# An Antibody Interface with a Bacterial FeoA-like Domain

## The starting design and its pose

The starting design is an antibody Fv that sits across the neighbouring N- and C-terminal segments of its target, a bacterial ferrous iron transporter FeoA-like domain-containing protein.

Target sequence: MMPLSSVPPGKYRIAEIAGGRNFLMRLSNMGVLKGDMITVIKPAPGPVIIAKGQTRIGIGPGMANRIYVVPQA

Starting design: VH: QVQLVQSGAEVKKPGASVKVSCKAFGYTFTSHAIHWVRQAPGQGLEWVGWISPYSGGTNYAQKFQGRVTMTRDTSISTAYMELSRLRSDDTAVYYCAREPNRWFGLDIWGQGTMVTVSS VL: DIQMTQSPSSVSASVGDRVTIACRASESISKYLNWYQQRPGKAPQLLIYAASKLESGVPSRFSGSGSGTDFTLTINSLQPEDFATYYCQQIESKTYTFGGGTKLEIK

Backbone model:
């Protein structure tokens, strides 16, 4: 698995989120959860833009470094 | 043509450090992670870690944590691996390899850099 | 860490033979497994990704199968250029892990 900050555009599953309870709650409030199927639309540098269904979410570099993905199988 | 070109062979004494370079050609350097893999003579492949050229973020195999440092210079499309406090069992060929876009793995490999650690 | 166990460690075979190489993960890795070929004195080359998908330019005599913990690489009708060492690799965890390798030698 690789951090979201290091992957190209494509389809991924969120496999792990590295952070404490407060960080997990921040991501959850943005609609970002472990197990989610996402599409990376705009990679780093700058905010990573992901799609989850019809919703687009901007992920800042610090947060993107703590979200780990695998390619969607 | 897409390729990775590594620095030349190194001979080091125990306790020294070595820094191997890996220059990328023919693709957007910042779009692919660079991995380092080593192979001792007559032995198998051992994953050392990776670096993201965008963020400079790294991940190391636990065996190398505290002894390895991976860096990059995006202006010259070059990744580096430095291994410190060398010992004789660090004698190996060190490869850099590129993470592809379509799947995780190592699709393009450098030619390898022999690092010999001897008294 | 996820350990990858390859078997056999070596195999002797003749041109035209069918060879099967096994790789076992210490825990489930789904289909997050790659195969590499390394010819003597050369860097490894990606052969198969996603357990079963052939890398571009790889001959159709190579095939991969498996999911979870048990994986196989099969070479149908061995050619002289296939005598090499083969490695599996898991990419499911944060730390990538290679198998110990299987050396394929000419009989």
């Amino acid at each position: 698995m690789m951090p979201l900050s290091s992957v190209p555009p494509g389809k991924y599953r969120i496999a792990e989120i590295a952070g404490g309870r407060n960080f997990l709650m921040r991501l959850s409030n943005m609609g970002v959860l472990k197990g989610d199927m996402i599409t990376v639309i705009k990679p780093a540098p700058g905010p990573v833009i992901i799609a989850k269904g019809q919703t687009r979410i901007g992920i800042g570099p610090g947060m993107a470094n703590r979200i780990y993905v695998v390619p969607q199988a | 043509q897409v390729q990775l070109v590594q620095s030349g062979a190194e001979v080091k004494k125990p306790g020294a450090s070595v820094k191997v370079s890996c220059k990328a050609f023919g693709y957007t350097f910042t779009s692919h992670a660079i991995h380092w893999v080593r192979q001792a003579p007559g032995q198998g492949l051992e994953w050392v870690g990776w670096i993201s050229p965008y963020s400079g973020g790294t991940n190391y195999a636990q065996k190398f944590q505290g002894r390895v440092t991976m860096t990059r210079d995006t202006s010259i499309s070059t990744a580096y691996m430095e291994l410190s406090r060398l010992r004789s069992d660090d004698t190996a060929v060190y490869y850099c390899a590129r993470e592809p876009n379509r799947w995780f793995g190592l699709d393009i490999w450098g030619q390898g850099t022999m690092v010999t650690v001897s008294s | 860490d996820i350990q990858m166990t390859q078997s056999p460690s070596s195999v002797s075979a003749s041109v035209g033979d069918r060879v099967t190489i096994a790789c076992r993960a210490s825990e489930s890795i789904s289909k997050y497994l790659n195969w590499y070929q390394q010819r003597p004195g050369k860097a490894p080359q990606l052969l198969i990704y996603a357990a079963s998908k052939l890398e571009s330019g790889v001959p159709s005599r190579f095939s991969g199968s498996g999911s979870g913990t048990d994986f196989t690489l099969t070479i149908n009708s061995l050619q002289p250029e296939d005598f090499a060492t083969y490695y599996c690799q898991q990419i499911e965890s944060k730390t990538y892990t290679f198998g110990g390798g299987t050396k394929l030698e000419i009989k």

Every structure here is computed, and every verdict on binding is predicted from the modelled interface rather than measured. HC and LC mark the binder's heavy and light chains, each numbered sequentially rather than by an antibody scheme.

In CDR-L3, LC Ile91, Glu92 and Ser93 form backbone hydrogen bonds with target Met1, while LC Lys94 reaches target Glu16. HC Trp50 rests on target Met2 and Pro3, and HC Phe104 lies between the two terminal segments. HC Trp103 and LC Tyr32 meet target Pro71.

## CDR-H2 and the contacts around the N-terminus

The predicted effect of HC Tyr54→Asp on binding is negative. In the starting design, this CDR-H2 tyrosine lies against target Ala44 and Pro45 and hydrogen-bonds to the Ala44 backbone. The variant has no reliable pose, but a short, charged aspartate is plausibly a poor match for these nonpolar loop residues.

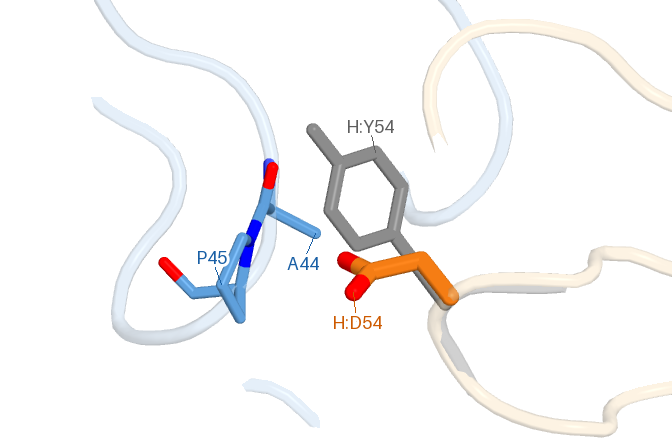
HC Tyr54→Asp laid onto the starting pose near target Ala44 and Pro45, with the old side chain gray, the new one orange and target residues blue. Throughout, dashed lines are the polar contacts of just the one model drawn; the discussion ignores those that don't recur across predictions.

Carrying LC Lys94→Phe, the binder is expected to attach far less firmly. The lysine packs against target Met1 and Tyr68 and forms a salt bridge with target Glu16. The variant cannot be placed with confidence, but phenylalanine has no charge to offer the glutamate, which probably contributes.

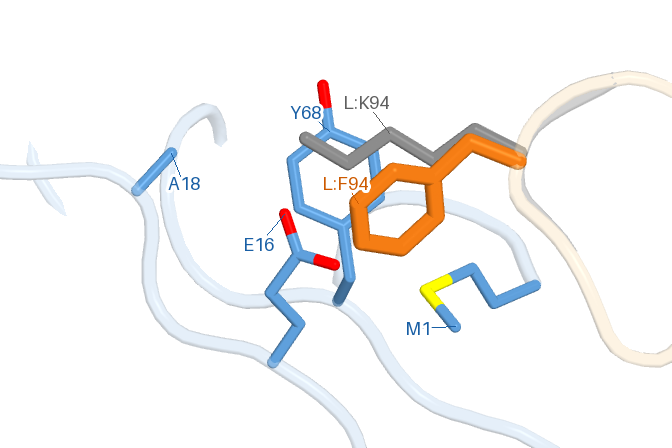
LC Lys94→Phe laid onto the starting pose, with target Met1, Glu16, Ala18 and Tyr68.

For HC Ala33→Phe, the call is that predicted binding is sharply down. This CDR-H1 alanine only grazes target Met2. No dependable pose emerges for the variant, and one possible reading is that the site lacks room for a ring.

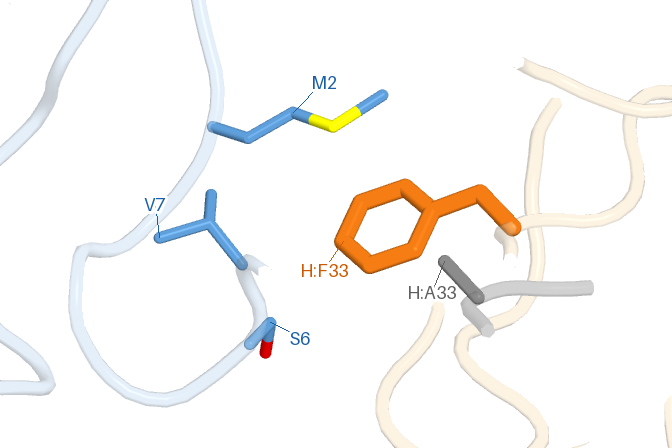
HC Ala33→Phe beside target Met2, Ser6 and Val7.

HC Phe104→Met amounts to a large predicted setback. The CDR-H3 phenylalanine contacts a hydrophobic patch made of target Met1, Met2, Val7, Tyr12, Val69, Val70 and Pro71. The variant's placement is uncertain, but since methionine is also nonpolar, the result suggests that the ring's breadth and rigidity matter. The starting design remains the current lead.

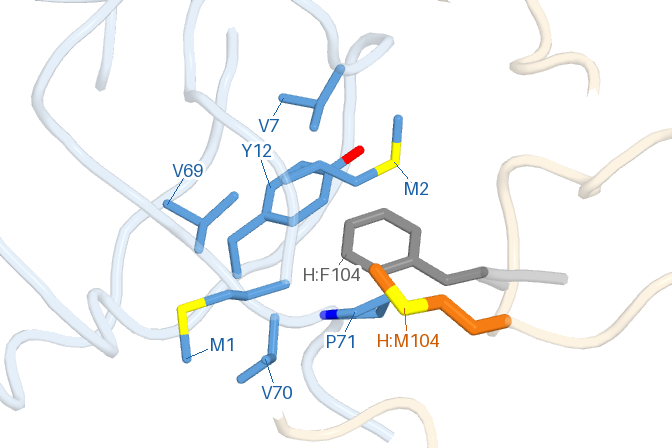
HC Phe104→Met among target Met1, Met2, Val7, Tyr12 and Val69 to Pro71.

## The heavy-chain loops and the CDR-L2 edge

The combined effect of HC Ser31→Phe/Ser55→Gly/Glu99→Tyr on modelled binding is positive. In CDR-H3, HC Tyr99 packs against target Met2, which the glutamate only brushed. HC residue 31 still just skims target Pro8, and HC Gly55 gives up the serine's faint contact with target Ser6. Elsewhere, LC Tyr96 gains a hydrogen bond to the target Met1 backbone, while HC Phe104 loses target Val70.

Replacing a charge beside methionine with an aromatic surface is a reasonable explanation, although no swap is tested alone. All three are carried forward in the new lead.

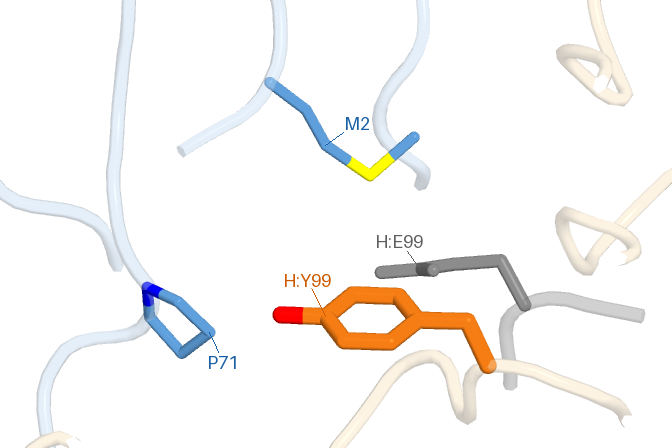
HC Glu99→Tyr with target Met2 and Pro71.

With LC Lys53→Phe, the binder is predicted to attach about as firmly as the current lead. This CDR-L2 lysine scarcely reaches target Ala73, and the phenylalanine finds no lasting partner, as might be expected at the periphery. HC Trp103 picks up target Gln72 and HC Phe104 regains target Val70, without evident benefit. The swap is not kept.

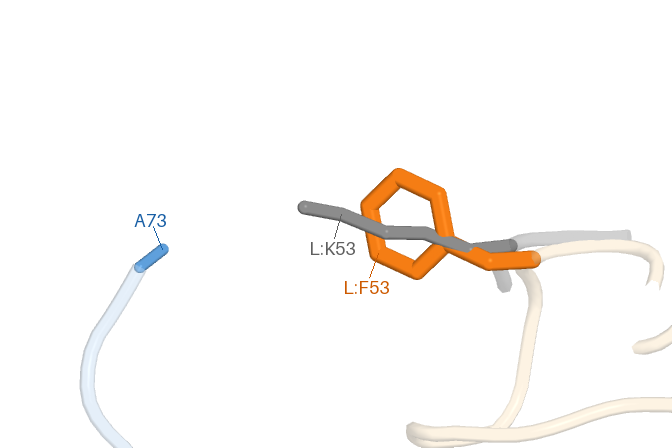
LC Lys53→Phe near target Ala73.

The call for HC Asn101→Phe is that predicted binding is up. The CDR-H3 asparagine packs only against target Pro8, whereas the ring also covers target Met2 and Val7. In this version of the loop, the added nonpolar contact probably helps. Indirect changes may contribute too: HC Ser52 gains a hydrogen bond to the target Ser6 backbone and LC Glu92 a salt bridge with target Arg13, although HC Tyr54 leaves target Ala44. This variant becomes the current lead.

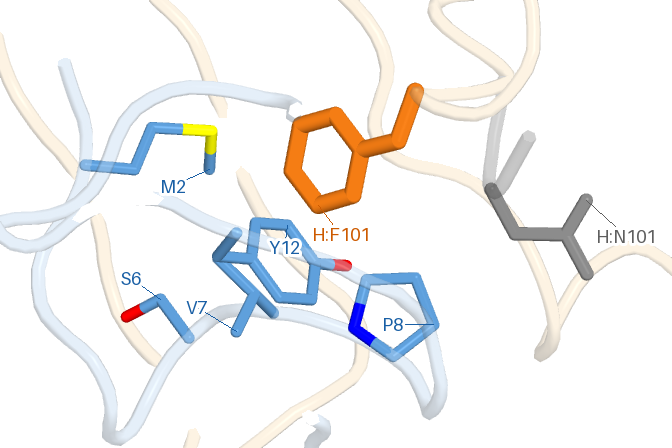
HC Asn101→Phe with target Met2, Ser6, Val7, Pro8 and Tyr12.

In sum, HC Gly55→Ile/Phe101→Tyr with LC Glu92→Asn is a major predicted setback. In the current lead, HC Gly55 lightly touches target Ser5 and Ala44, HC Phe101 covers nonpolar residues, and LC Glu92 engages target Met1 and Arg13. Crowding at the glycine site, an awkward hydroxyl or the lost charge could each be responsible, and there is no trustworthy pose to distinguish them.

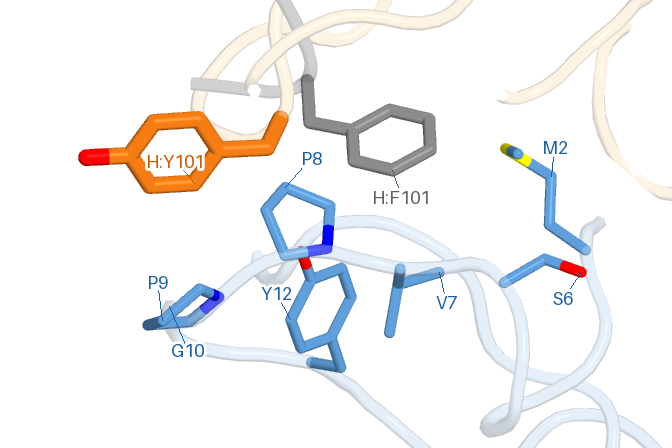
HC Phe101→Tyr with target Met2, Ser6 to Gly10 and Tyr12.

## CDR-L3 at target Met1 and Glu16

The computed effect of LC Tyr96→Arg on binding is strongly negative. The tyrosine hydrogen-bonds to the backbone of target Met1. The variant's geometry is unresolved, but a flexible, positively charged side chain may sit badly beside the target's amino terminus and methionines.

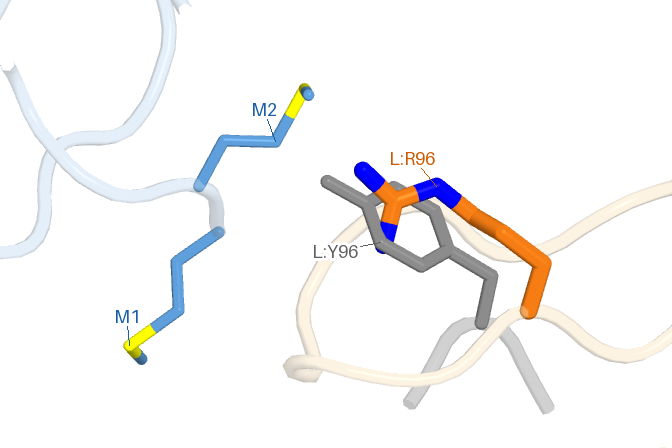
LC Tyr96→Arg beside target Met1 and Met2.

Carrying LC Lys94→Leu, the Fv is expected to hold the target much less firmly. No convincing pose is found. Leucine could in principle mimic the lysine's packing against target Met1 and Tyr68, but not its pairing with target Glu16. Together with the phenylalanine result, this suggests that hydrophobic bulk cannot replace the charge.

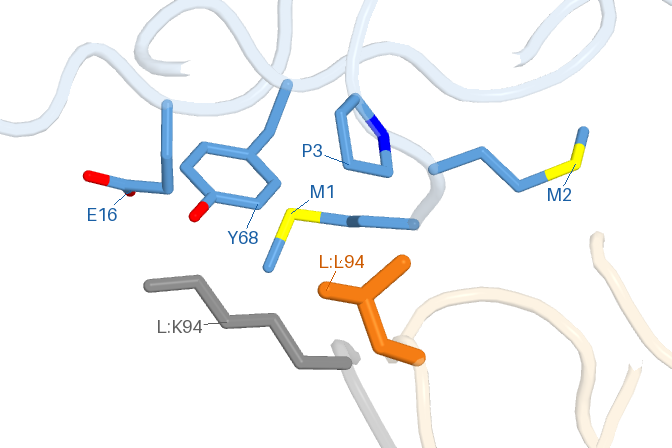
LC Lys94→Leu with target Met1, Met2, Pro3, Glu16 and Tyr68.

## Aromatic contacts across both chains

For HC Tyr54→Met/Phe101→Ser with LC Tyr96→Met, the prediction is that binding is steeply down. In the current lead, HC Tyr54 lies on target Ser6, Val7, Pro8 and Pro43, whereas methionine meets Pro8, Pro43 and Ala44. HC Ser101 keeps target Pro8 and adds a backbone hydrogen bond to target Tyr12, but loses Met2 and Val7. LC Met96 exchanges the hydrogen bond to target Met1 for packing against Met2, and HC Phe104 loses a contact with target Ala73. The new contacts apparently fail to compensate for those of the three rings.

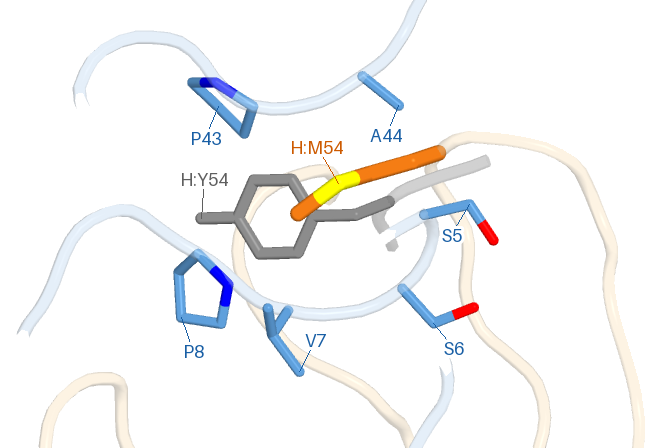
HC Tyr54→Met with target Ser5 to Pro8, Pro43 and Ala44.

HC Phe104→Asn with LC Ser52→Asn/Lys94→Ile adds up to a severe predicted setback. HC Phe104 rests on target Pro71, Gln72 and Ala73 in the current lead, LC Lys94 pairs with target Glu16, and LC Ser52 has no stable target contact. The variant lacks a reliable pose. The earlier single swaps make loss of the ring and the charge the likelier causes.

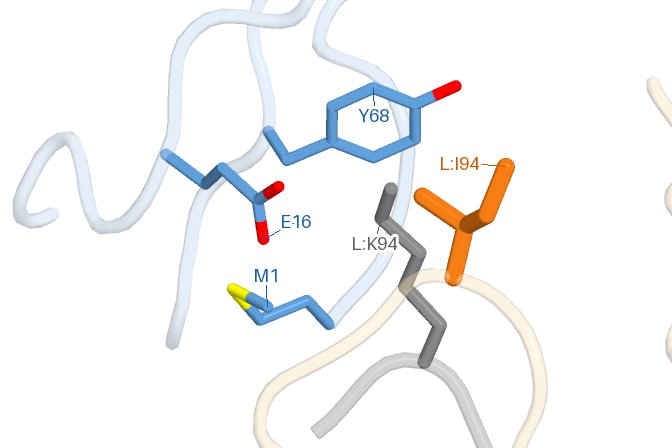
LC Lys94→Ile with target Met1, Glu16 and Tyr68.

The effect of HC Tyr54→Trp with LC Tyr32→Asn/Tyr96→Ala on predicted binding is negative. The pose shifts, and HC Trp54 lies on target Pro45 instead of the tyrosine's patch. In CDR-L1, LC Tyr32 packs against target Val70 and Pro71 and hydrogen-bonds to the Pro71 backbone, whereas asparagine only skims these residues and Arg13. LC Ala96 loses the bond to target Met1. HC Ser52 trades its packing and backbone bond at target Ser6 for a different hydrogen bond to that residue. The shorter light-chain side chains seem to lack the necessary reach, though their share of the loss is unknown.

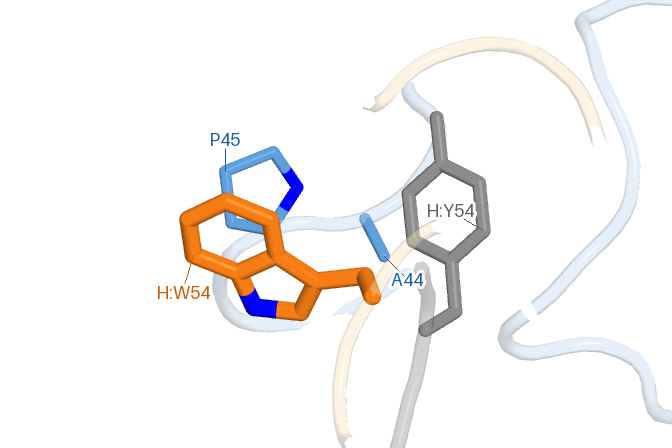
HC Tyr54→Trp near target Ala44 and Pro45, with the current lead laid onto the variant's pose.

With HC Tyr54→Ile and LC Tyr32→Val/Lys94→Asn, the binder is predicted to attach far less firmly. The swaps remove the ring lying on target Ser6 to Pro8, the tyrosine bonded to target Pro71 and the charge facing target Glu16. The variant cannot be positioned reliably, but the outcome agrees with every other replacement of LC Lys94. The current lead is unchanged.

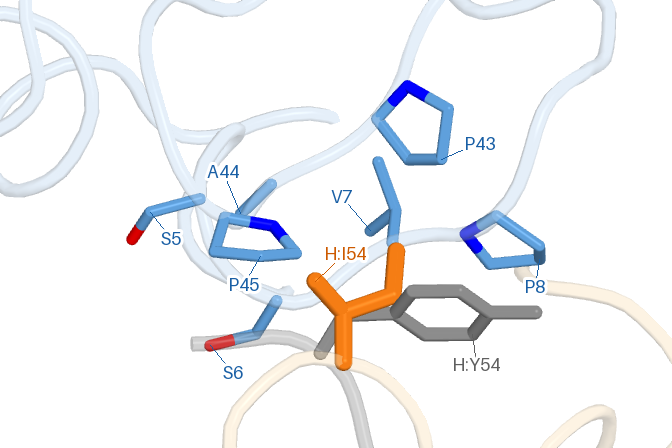
HC Tyr54→Ile laid onto the current lead's pose, with target Ser5 to Pro8 and Pro43 to Pro45.

For HC Tyr99→Leu/Pro100→Gly/Phe101→Asn, the call is that modelled binding is up. HC Leu99 maintains the packing against target Met2. HC residue 100 has no steady contact before or after, and the restored HC Asn101 gives up the ring's contacts. Further along CDR-H3, HC Trp103 gains target Pro71 and Gln72, and HC Phe104 gains target Met1 while losing Ala73. The salt bridge from LC Glu92 to target Arg13 disappears.

These contacts do not fully explain the gain, since HC Phe101 was favorable as a single swap. Glycine may let the loop seat its other aromatics better, but the three swaps are not separated. They are kept together.

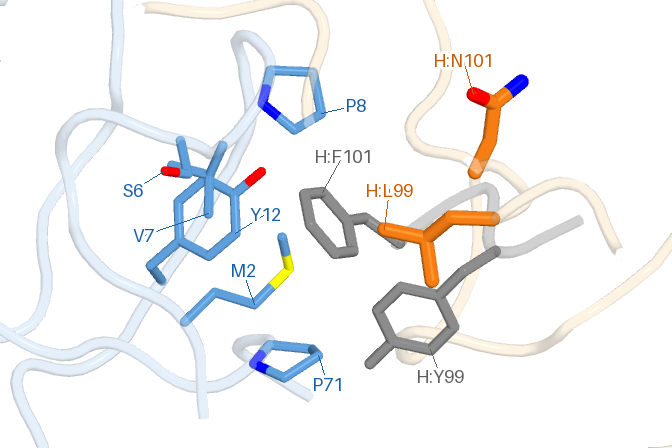
HC Tyr99→Leu/Phe101→Asn with target Met2, Ser6 to Pro8, Tyr12 and Pro71.

## The interface as a whole

This last variant is the best of the series. It differs from the start by HC Ser31→Phe/Ser55→Gly/Glu99→Leu/Pro100→Gly and is predicted to bind far better, with moderate confidence in the modelled interface.

Final design: VH: QVQLVQSGAEVKKPGASVKVSCKAFGYTFTFHAIHWVRQAPGQGLEWVGWISPYGGGTNYAQKFQGRVTMTRDTSISTAYMELSRLRSDDTAVYYCARLGNRWFGLDIWGQGTMVTVSS VL: DIQMTQSPSSVSASVGDRVTIACRASESISKYLNWYQQRPGKAPQLLIYAASKLESGVPSRFSGSGSGTDFTLTINSLQPEDFATYYCQQIESKTYTFGGGTKLEIK

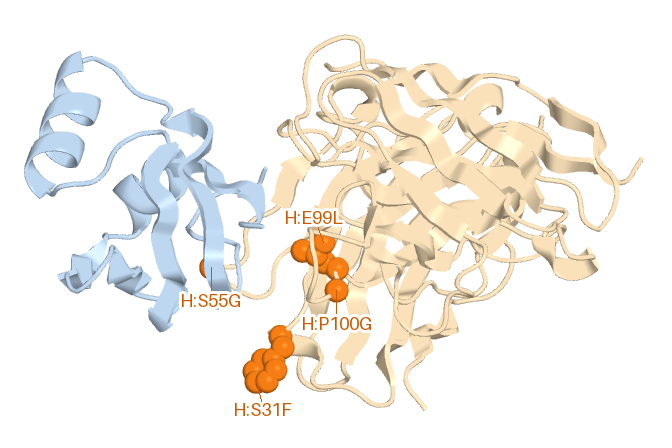
The final complex, with the target pale blue, the binder pale orange and side chains that differ from the start as orange spheres.

The predictions favor a binder that holds the backbone of target Met1 with hydrogen bonds, supplied by the main chain of LC residues 91 to 93 and by LC Tyr96. They also favor a positive charge at LC 94, opposite target Glu16. The surrounding nonpolar surface is best served by aromatics: HC Phe104 between the terminal segments, HC Trp50 over target Met2 and Pro3, and HC Trp103 and LC Tyr32 at target Pro71. The better designs place leucine or tyrosine at HC 99 against target Met2 and retain HC Tyr54, while the value of a ring at HC 101 appears to depend on the rest of the loop.

The predictions disfavor neutral replacements for LC Lys94, loss of the HC Phe104 ring, a bulky ring at HC 33, aspartate at HC 54 and arginine at LC 96.